Designing a nanobody against a putative thymidylate synthase from Synechococcales

Target, a putative thymidylate synthase from Synechococcales, possibly one domain of it: MNQRLQAESLLRVFVRGQLASFYWGQFASSLIDLGLSSDESVDVRVETNASSTRLWLTPKRGSERYVAIVHFNGSKLVCVQ

Starting nanobody, numbered sequentially along its chain: QVQLQESGGGLVQAGGSLRLSCAASGSFFETHAMGWYRQAPGKQRELVAHSVSDEPPEYADSVKGRFTISRDNAKNTVYLQMNSLKPEDTAVYYCNALLEVSPNEFTIYWGQGTQVTVSS

This is the structural model for those sequences.
């Protein structure tokens, strides 16, 4: 219940942060670089290169995983959540 | 279908002030970021100021304390208040914006520029 809402909120803030970071020059490589954090109930993975950044949130309880992606295709930034 | 329209450039004496405007129009959902760049003759284009959503604005060191960026979100317009102008501020000033043009798709658009000339 609260786990899903918390994850979706963090994904939204991640996406907005990465849009800003890309506008400033490049995607950020970590939540800390975006000024973000998560609690100990979820495992966090961030993968970033010059053209894309991806966040996985894997709650320690349950089988759900949450993903957000920001991808630059050469002309547009495309967000998937 | 998206246009950025700059205005407010011109000729001003050193120590004077100008206010630049840049309005985004056309088919888009929201303005995520807007900013100002400038290019002086013989130099590369450089950042002047950025206004991004909920973040504090960022300024080039050479304009801090003299220039102020602001936004009117209802009009999708960004302003650059330029005070204490110097001859070194002479340049073409360009606006750009990061706009959501389709759901979850963002594009950077550039204006055509407005000339600012500061005479000594």

Every structure and binding outcome described here is a computational prediction, not a measurement.

Round 1. The starting nanobody is the reference, the best design so far. In its CDR3 loop, Leu98 packs against the target's helical Leu19 and Tyr23. Its Phe106 contacts the target's Leu19, Leu77 and Cys79 and hydrogen-bonds to Leu77, backbone to backbone. What follows from changing Leu98 to Phe and Phe106 to Leu?

Prediction: Binding is predicted to be much weaker, and the variant cannot be placed reliably on the target. Both sites stay hydrophobic, so shape probably matters, though the two effects cannot be separated here.

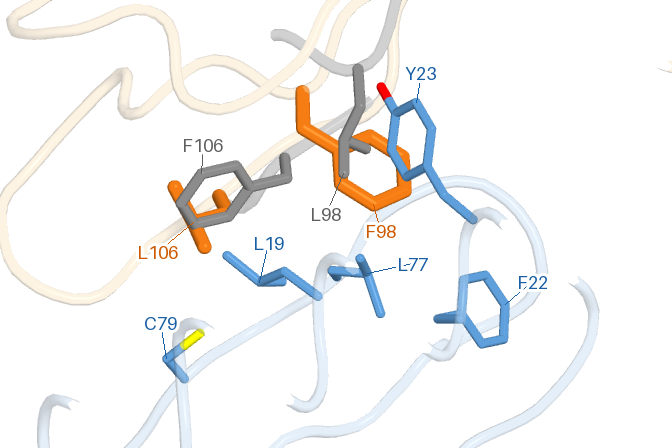
Phe106 to Leu and Leu98 to Phe near target Leu19, Tyr23, Leu77 and Cys79, with old side chains gray, new ones orange and target residues blue. Throughout, dashed lines are the polar contacts of just the one model drawn; a bond that most other predictions lack is treated as absent in the text.

Round 2. What happens when the binder's Leu98, resting on the target's Leu19 and Tyr23, becomes Val?

Prediction: Predicted binding is far weaker, with no dependable model of the complex. Valine is shorter and branches next to the backbone, so it may fail to fill the space against the helix.

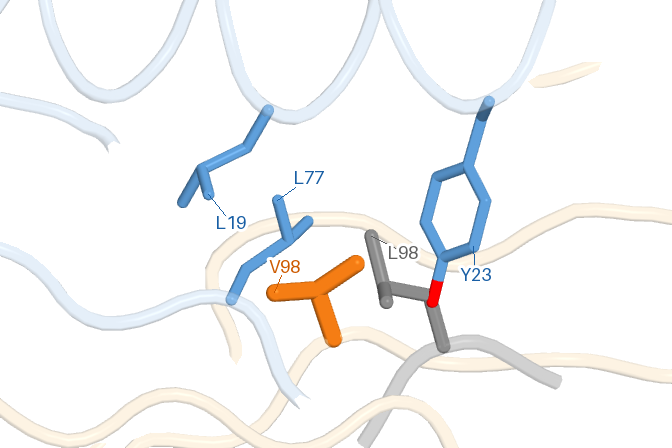
Leu98 to Val, with target Leu19, Tyr23 and Leu77.

Round 3. Glu30, in the binder's CDR1, only grazes the target's Arg16. How does Glu30 to Ser compare?

Prediction: Predicted binding is essentially unchanged, and the reference stays. Ser30 makes no lasting contact, and the binder's Val52 stops packing on the target's Tyr23. A charge so loosely engaged apparently contributes little in this design.

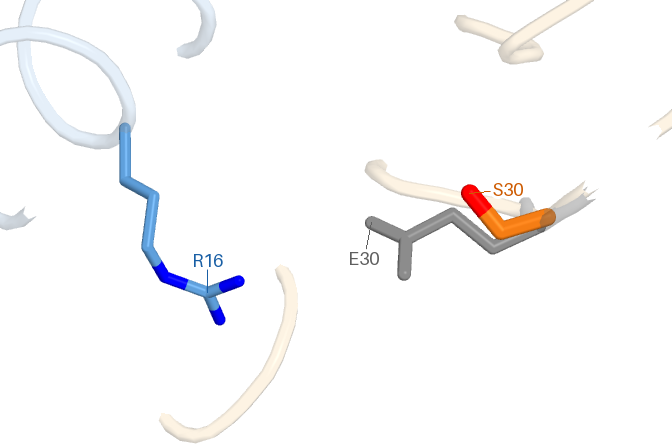
Glu30 to Ser, with target Arg16.

Round 4. The binder's Gly35 hydrogen-bonds through its backbone to the target's Tyr23. Its Val52, in CDR2, lies against target Ala20, Tyr23 and Trp24, and its Leu98 against Leu19 and Tyr23. What do Gly35 to Lys, Val52 to Thr and Leu98 to Phe do together?

Prediction: They make predicted binding much weaker and leave the pose uncertain. All three substitutions border the target's Tyr23. Crowding that ring or putting polar groups beside it could be responsible.

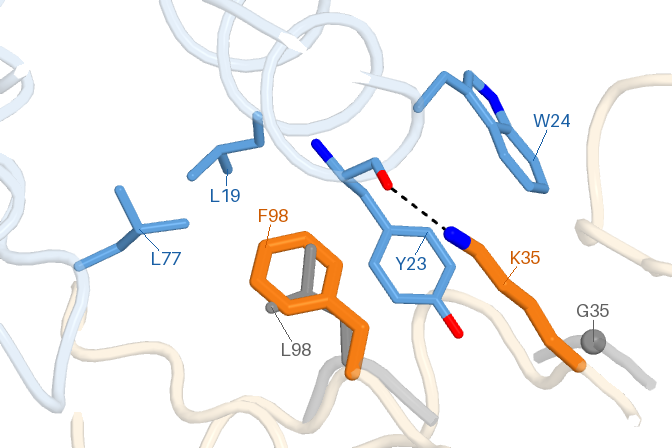
Leu98 to Phe and Gly35 to Lys, with target Leu19, Tyr23, Trp24 and Leu77.

Round 5. What does Leu98 to Phe do by itself, at the binder position that touches the target's Leu19 and Tyr23?

Prediction: Modelled binding is weaker. Phe98 keeps both contacts and reaches the target's Leu77, but the binder's Phe106 no longer packs on that residue. The larger ring seems to compete with its neighbor for room. The loss is smaller than in rounds 1 and 4, suggesting that the other substitutions there added harm.

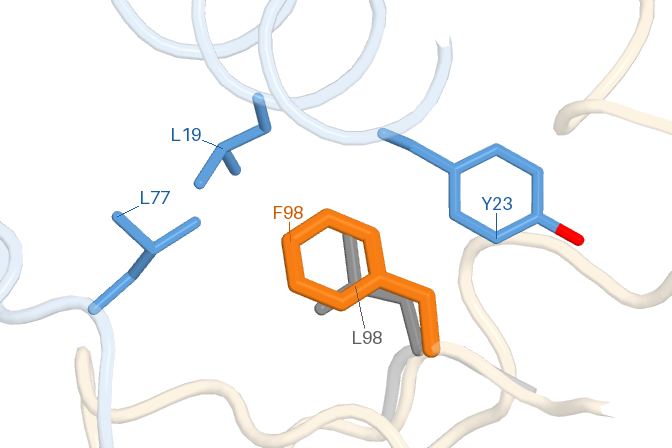
Leu98 to Phe, with target Leu19, Tyr23 and Leu77.

Round 6. The binder's His50, in CDR2, sits against target Tyr23 and Trp24. Its Asn104 packs on the target's Cys79 and pairs backbones with it, while its Phe106 covers Leu19, Leu77 and Cys79. How do His50 to Gln, Asn104 to Thr and Phe106 to Tyr fare?

Prediction: Expected binding is far weaker, and no trustworthy pose emerges. Glutamine gives up a flat ring beside two aromatics, and threonine might distort the backbone pairing, but no single cause can be identified.

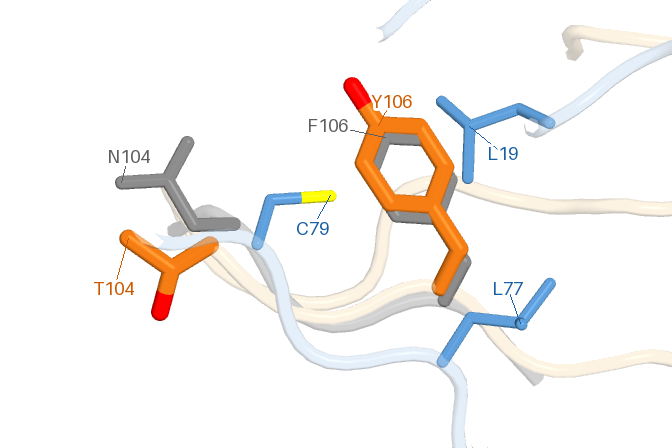
Phe106 to Tyr and Asn104 to Thr, with target Leu19, Leu77 and Cys79.

Round 7. The binder's Val52 and Leu98 both lean on the target helix around Tyr23, and its Thr107 brushes the target's loop residues Ser75 and Lys76. What comes of Val52 to Ile, Leu98 to Tyr and Thr107 to Asn?

Prediction: Binding comes out much weaker in the model, with the placement unresolved. Tyrosine at 98 may crowd the site as phenylalanine seemed to, though the other substitutions could contribute.

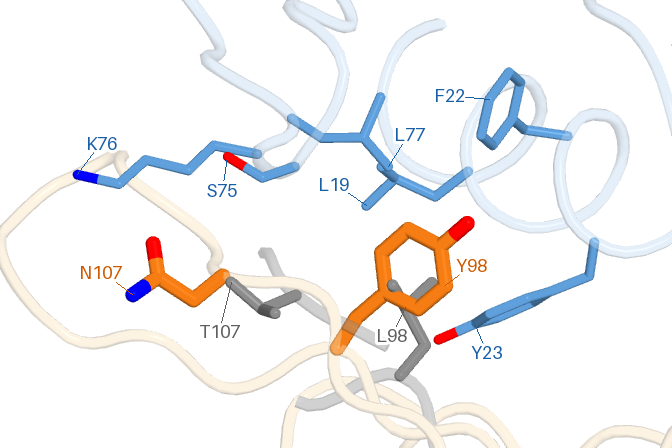
Leu98 to Tyr and Thr107 to Asn, with target Leu19, Tyr23, Ser75, Lys76 and Leu77.

Round 8. The binder's His50 contacts target Tyr23 and Trp24, its Glu55 hardly reaches Trp24, and its Glu105 forms a salt bridge with the target's Lys76. What is the effect of His50 to Leu, Glu55 to Phe and Glu105 to Leu?

Prediction: Predicted binding becomes far weaker, without a reliable pose. The set removes both the histidine ring and the charge that pairs with Lys76, and either loss could outweigh the added hydrophobic surface.

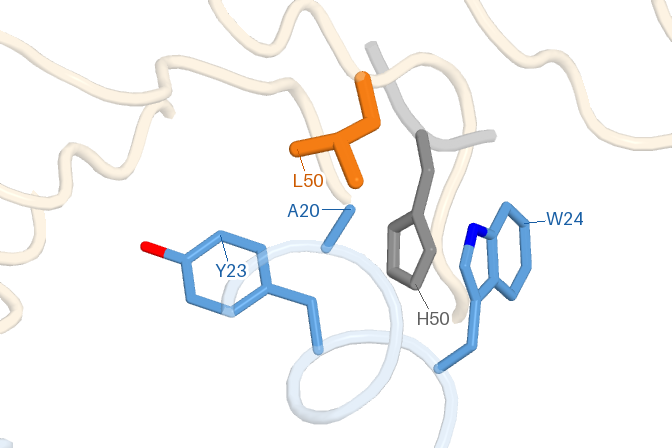
His50 to Leu, with target Ala20, Tyr23 and Trp24.

Round 9. The binder's Gly35 hydrogen-bonds to the target's Tyr23, and its Leu98 packs on Leu19 and Tyr23. Where do Gly35 to Glu and Leu98 to Arg lead?

Prediction: They lead to much weaker predicted binding and no convincing complex. Both put long, charged side chains at a largely nonpolar surface, where burial would probably cost them their contact with water.

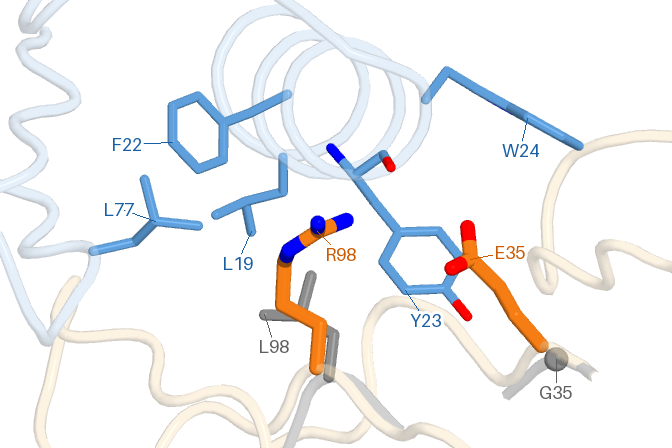
Leu98 to Arg and Gly35 to Glu, overlaid on the earlier design's pose, with target Leu19, Tyr23, Trp24 and Leu77.

Round 10. The binder's Glu55 and Ile108 just skim the target's Trp24 and Tyr23, respectively, while its Phe106 packs on Leu19, Leu77 and Cys79. What do Glu55 to Phe, Phe106 to Tyr and Ile108 to Phe do together?

Prediction: Predicted binding is stronger, and this design becomes the reference with all three substitutions. Phe55 settles on the target's Ala20 and Trp24, and Phe108 on Phe22 and Tyr23. Tyr106 gives up packing on Leu77 but keeps the backbone bond to it, along with the Leu19 and Cys79 contacts. The binder's Asp54 also gains a salt bridge to the target's Arg16.

The new rings plausibly cover hydrophobic surface that was underused, although no substitution can be credited alone. Phe55 and Tyr106 are evidently acceptable in this setting, which casts suspicion on their companions in rounds 8 and 6.

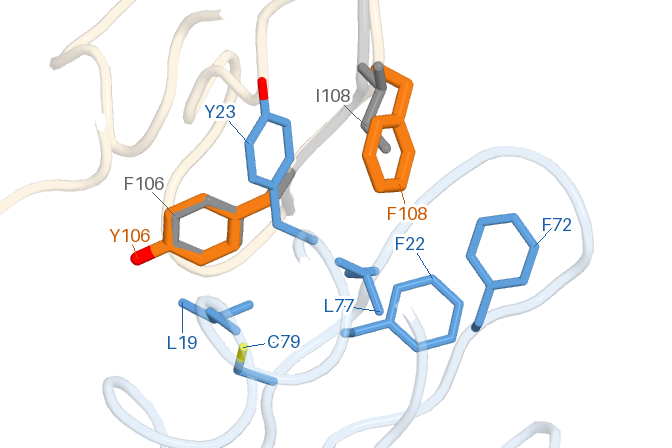
Phe106 to Tyr and Ile108 to Phe, with target Leu19, Phe22, Tyr23, Leu77 and Cys79.

Round 11. Leu99, in the binder's CDR3, has no consistent contact with the target. What does Leu99 to Ile do?

Prediction: Computed binding stays about level, and the substitution is not kept. Ile99 makes no consistent contact either, so the target probably has little way to distinguish these similar side chains.

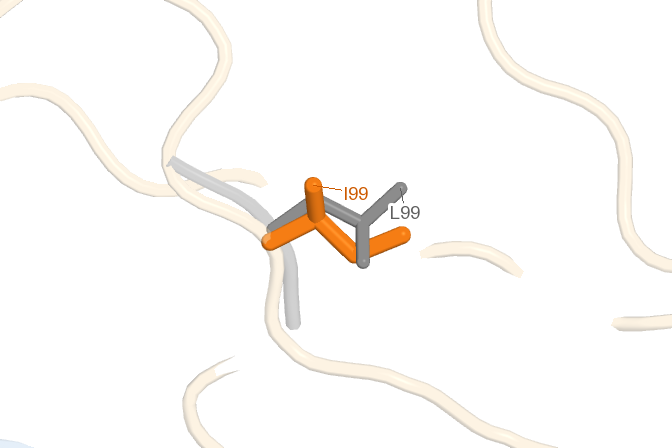
Leu99 to Ile, with no target residue near enough to be drawn.

Round 12. The binder's Gly35 has no side chain and meets the target's Tyr23 through a backbone hydrogen bond. What happens with Gly35 to His?

Prediction: Predicted binding is much weaker, and the model finds no secure placement. Lysine and glutamate here also appeared in much weaker designs, but this substitution stands alone. The likely reason is that a sizable side chain takes up room that Tyr23 needs to reach the backbone.

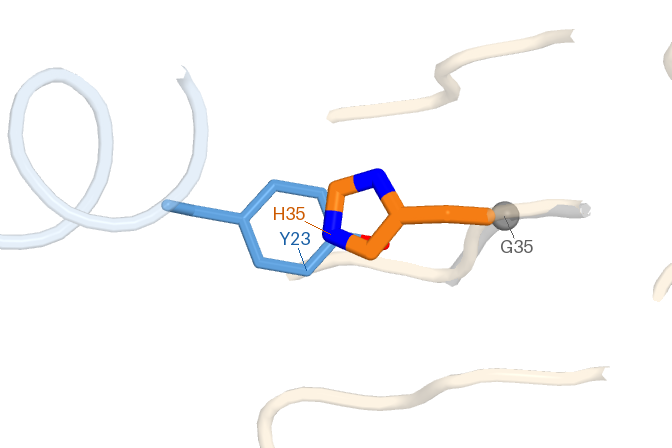
Gly35 to His, overlaid on the earlier design's pose, with target Tyr23.

Round 13. The binder's Tyr106 lies against the target's Leu19 and Cys79 and pairs backbones with Leu77. How does Tyr106 to Leu compare?

Prediction: The variant is expected to bind far more weakly. Leu106 keeps the backbone bond but loses both packing contacts. Elsewhere, the binder's Val52 leaves target Tyr23 and Trp24, which now meet the binder's Leu47, with its Tyr37 also touching Tyr23. The binder's Phe55 lets go of Ala20. This suggests that the nanobody shifts without a ring bridging the target's helix and strand, which may also help explain round 1.

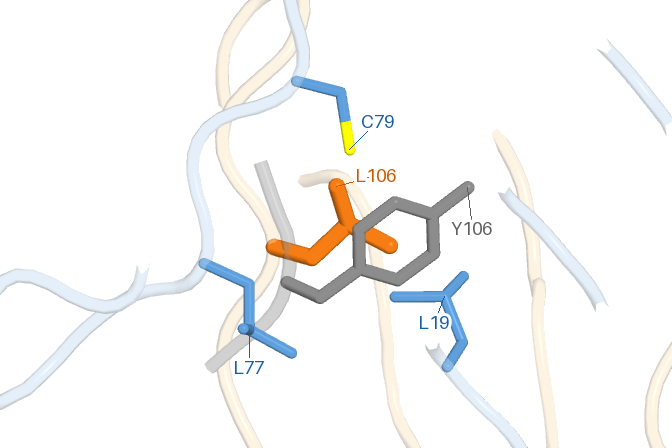
Tyr106 to Leu, with target Leu19, Leu77 and Cys79.

Round 14. The binder's Asp54, in CDR2, forms a salt bridge with the target's Arg16, and its Tyr106 packs on Leu19 and Cys79. What results from Asp54 to Tyr with Tyr106 to Arg?

Prediction: The result is much weaker predicted binding and an undetermined pose. One substitution removes a charge pair and the other brings a charge to a hydrophobic patch, so either or both may be responsible.

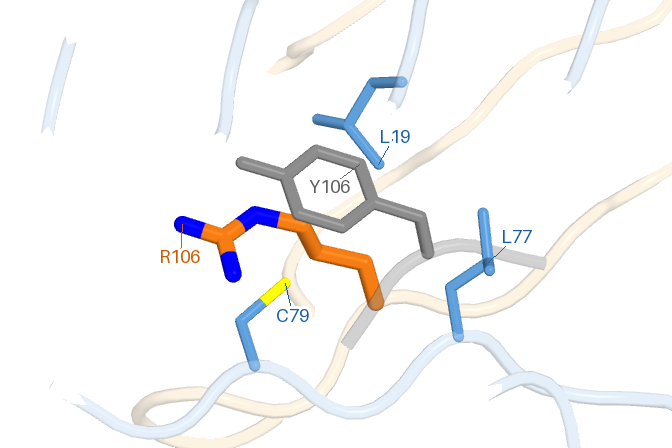
Tyr106 to Arg, with target Leu19, Leu77 and Cys79.

Round 15. Asn96, at the base of the binder's CDR3, both hydrogen-bonds to the target's Tyr23 and packs against it. What does Asn96 to Ser do?

Prediction: Modelled binding is far weaker. Yet Ser96 retains both interactions and adds a backbone hydrogen bond to Tyr23, while the binder's Glu105 gains contact with the target's Val78. The contacts do not explain this loss.

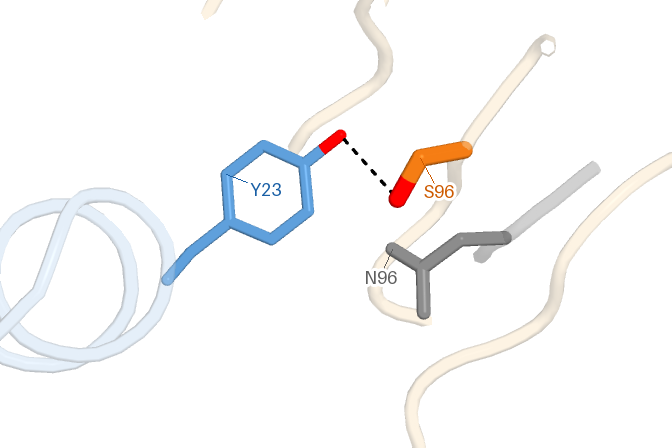
Asn96 to Ser, with target Tyr23.

Round 16. Thr31, in the binder's CDR1, makes no regular contact with the target, and Glu58, in its CDR2, only grazes the target's Trp24 in the present reference. What follows from Thr31 to Ile and Glu58 to Leu?

Prediction: The pair gives stronger predicted binding and is carried forward in a new reference. Leu58 packs on Trp24, Ile31 stays clear of the target, and the binder's Glu105 picks up contact with the target's Val78. Leucine probably suits the tryptophan ring better than a carboxylate does, but an indirect effect of Ile31 cannot be excluded.

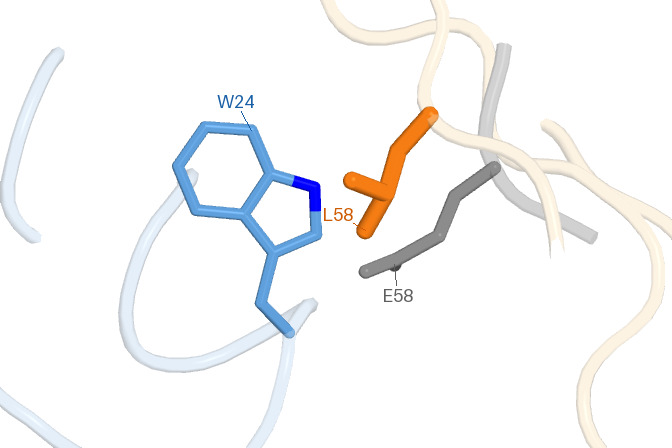
Glu58 to Leu, with target Trp24.

Round 17. The binder's His50 rests on target Tyr23 and Trp24, and its Phe55 now covers Gly17, Ala20 and Trp24. How do His50 to Trp and Phe55 to Tyr fare?

Prediction: Binding is computed to be weaker. Both new residues touch the same partners as before, so the contacts offer no explanation. The bulkier ring at 50 or the added hydroxyl at 55 may fit less well.

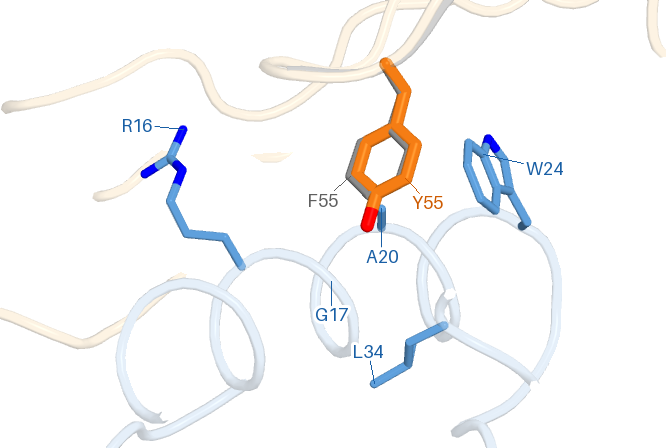
Phe55 to Tyr, with target Arg16, Gly17, Ala20, Trp24 and Leu34.

Round 18. What happens when the binder's Tyr106, packed on the target's Leu19 and Cys79 and backbone-bonded to Leu77, becomes Gln?

Prediction: Much weaker binding is predicted, and the complex cannot be modelled with confidence. Glutamine can hydrogen-bond but lacks a broad nonpolar face. Together with the leucine and arginine variants, this points to a need for an aromatic ring here.

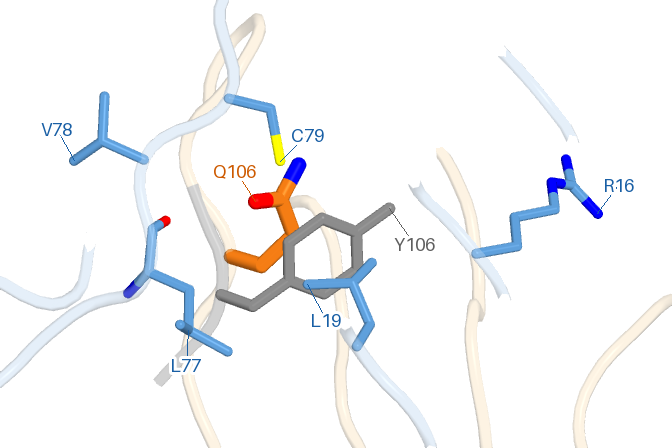
Tyr106 to Gln, with target Arg16, Leu19, Leu77, Val78 and Cys79.

Round 19. His32, in the binder's CDR1, packs on the target's Arg16 and Leu19 and hydrogen-bonds to Arg16 and the backbone of Ala20. What is the effect of His32 to Phe?

Prediction: Predicted binding grows stronger, and the variant becomes the reference. Phe32 gives up the hydrogen bonds but packs on Arg16, Leu19 and Ala20, and the binder's Asp54 now packs against Arg16 too. A nonpolar ring seems to gain more on this stretch of helix than the hydrogen bonds provided.

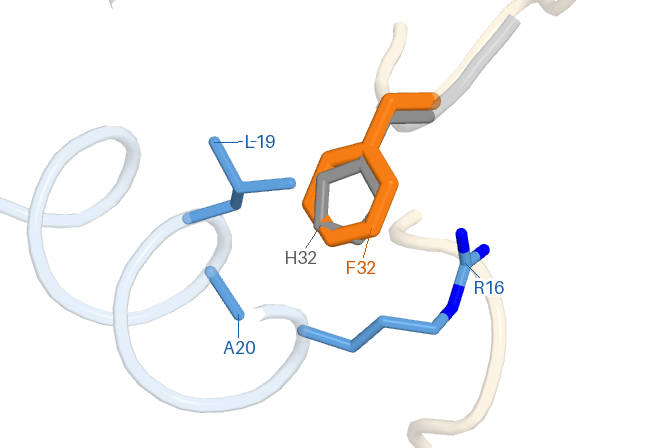
His32 to Phe, with target Arg16, Leu19 and Ala20.

The round 19 design is the best overall, with a confidently modelled interface and much stronger predicted binding than the starting nanobody. It carries Thr31 to Ile, His32 to Phe, Glu55 to Phe, Glu58 to Leu, Phe106 to Tyr and Ile108 to Phe.

Final nanobody: QVQLQESGGGLVQAGGSLRLSCAASGSFFEIFAMGWYRQAPGKQRELVAHSVSDFPPLYADSVKGRFTISRDNAKNTVYLQMNSLKPEDTAVYYCNALLEVSPNEYTFYWGQGTQVTVSS

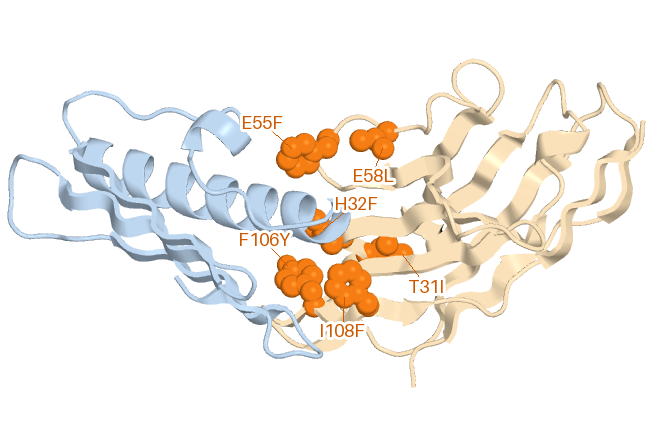
The whole final complex, with the target pale blue, the binder pale orange and side chains that differ from the start as orange spheres.

The predictions favor a binder that fits closely around the target's Tyr23, using Ala33, Gly35, His50, Val52, Asn96, Leu98 and Phe108. Single substitutions support keeping glycine at 35, asparagine at 96 and leucine at 98. Along the same target helix, they favor phenylalanine at binder position 32, against Arg16, Leu19 and Ala20. The binder's Phe55, over Gly17, Ala20 and Trp24, and its Phe108, which also reaches Phe22 and Leu77, are supported as part of a group. Leu58 is less certain, since its Trp24 contact is not among the final model's main interactions.

At the target's strand, the models favor backbone pairing from binder positions 104 and 106 to Cys79 and Leu77, with an aromatic ring at 106 spanning Leu19 and Cys79. Acidic binder residues complement the basic edges of the site: Glu105 pairs with the target's Lys76, and Asp54 and Glu30 with Arg16, though Glu30 was dispensable in the starting design.

The predictions argue against bulk at binder position 35, a smaller or larger residue at 98, shortening Asn96 and losing the ring at 106. Less directly, they discourage replacing His50 or placing charges against the hydrophobic center of the site.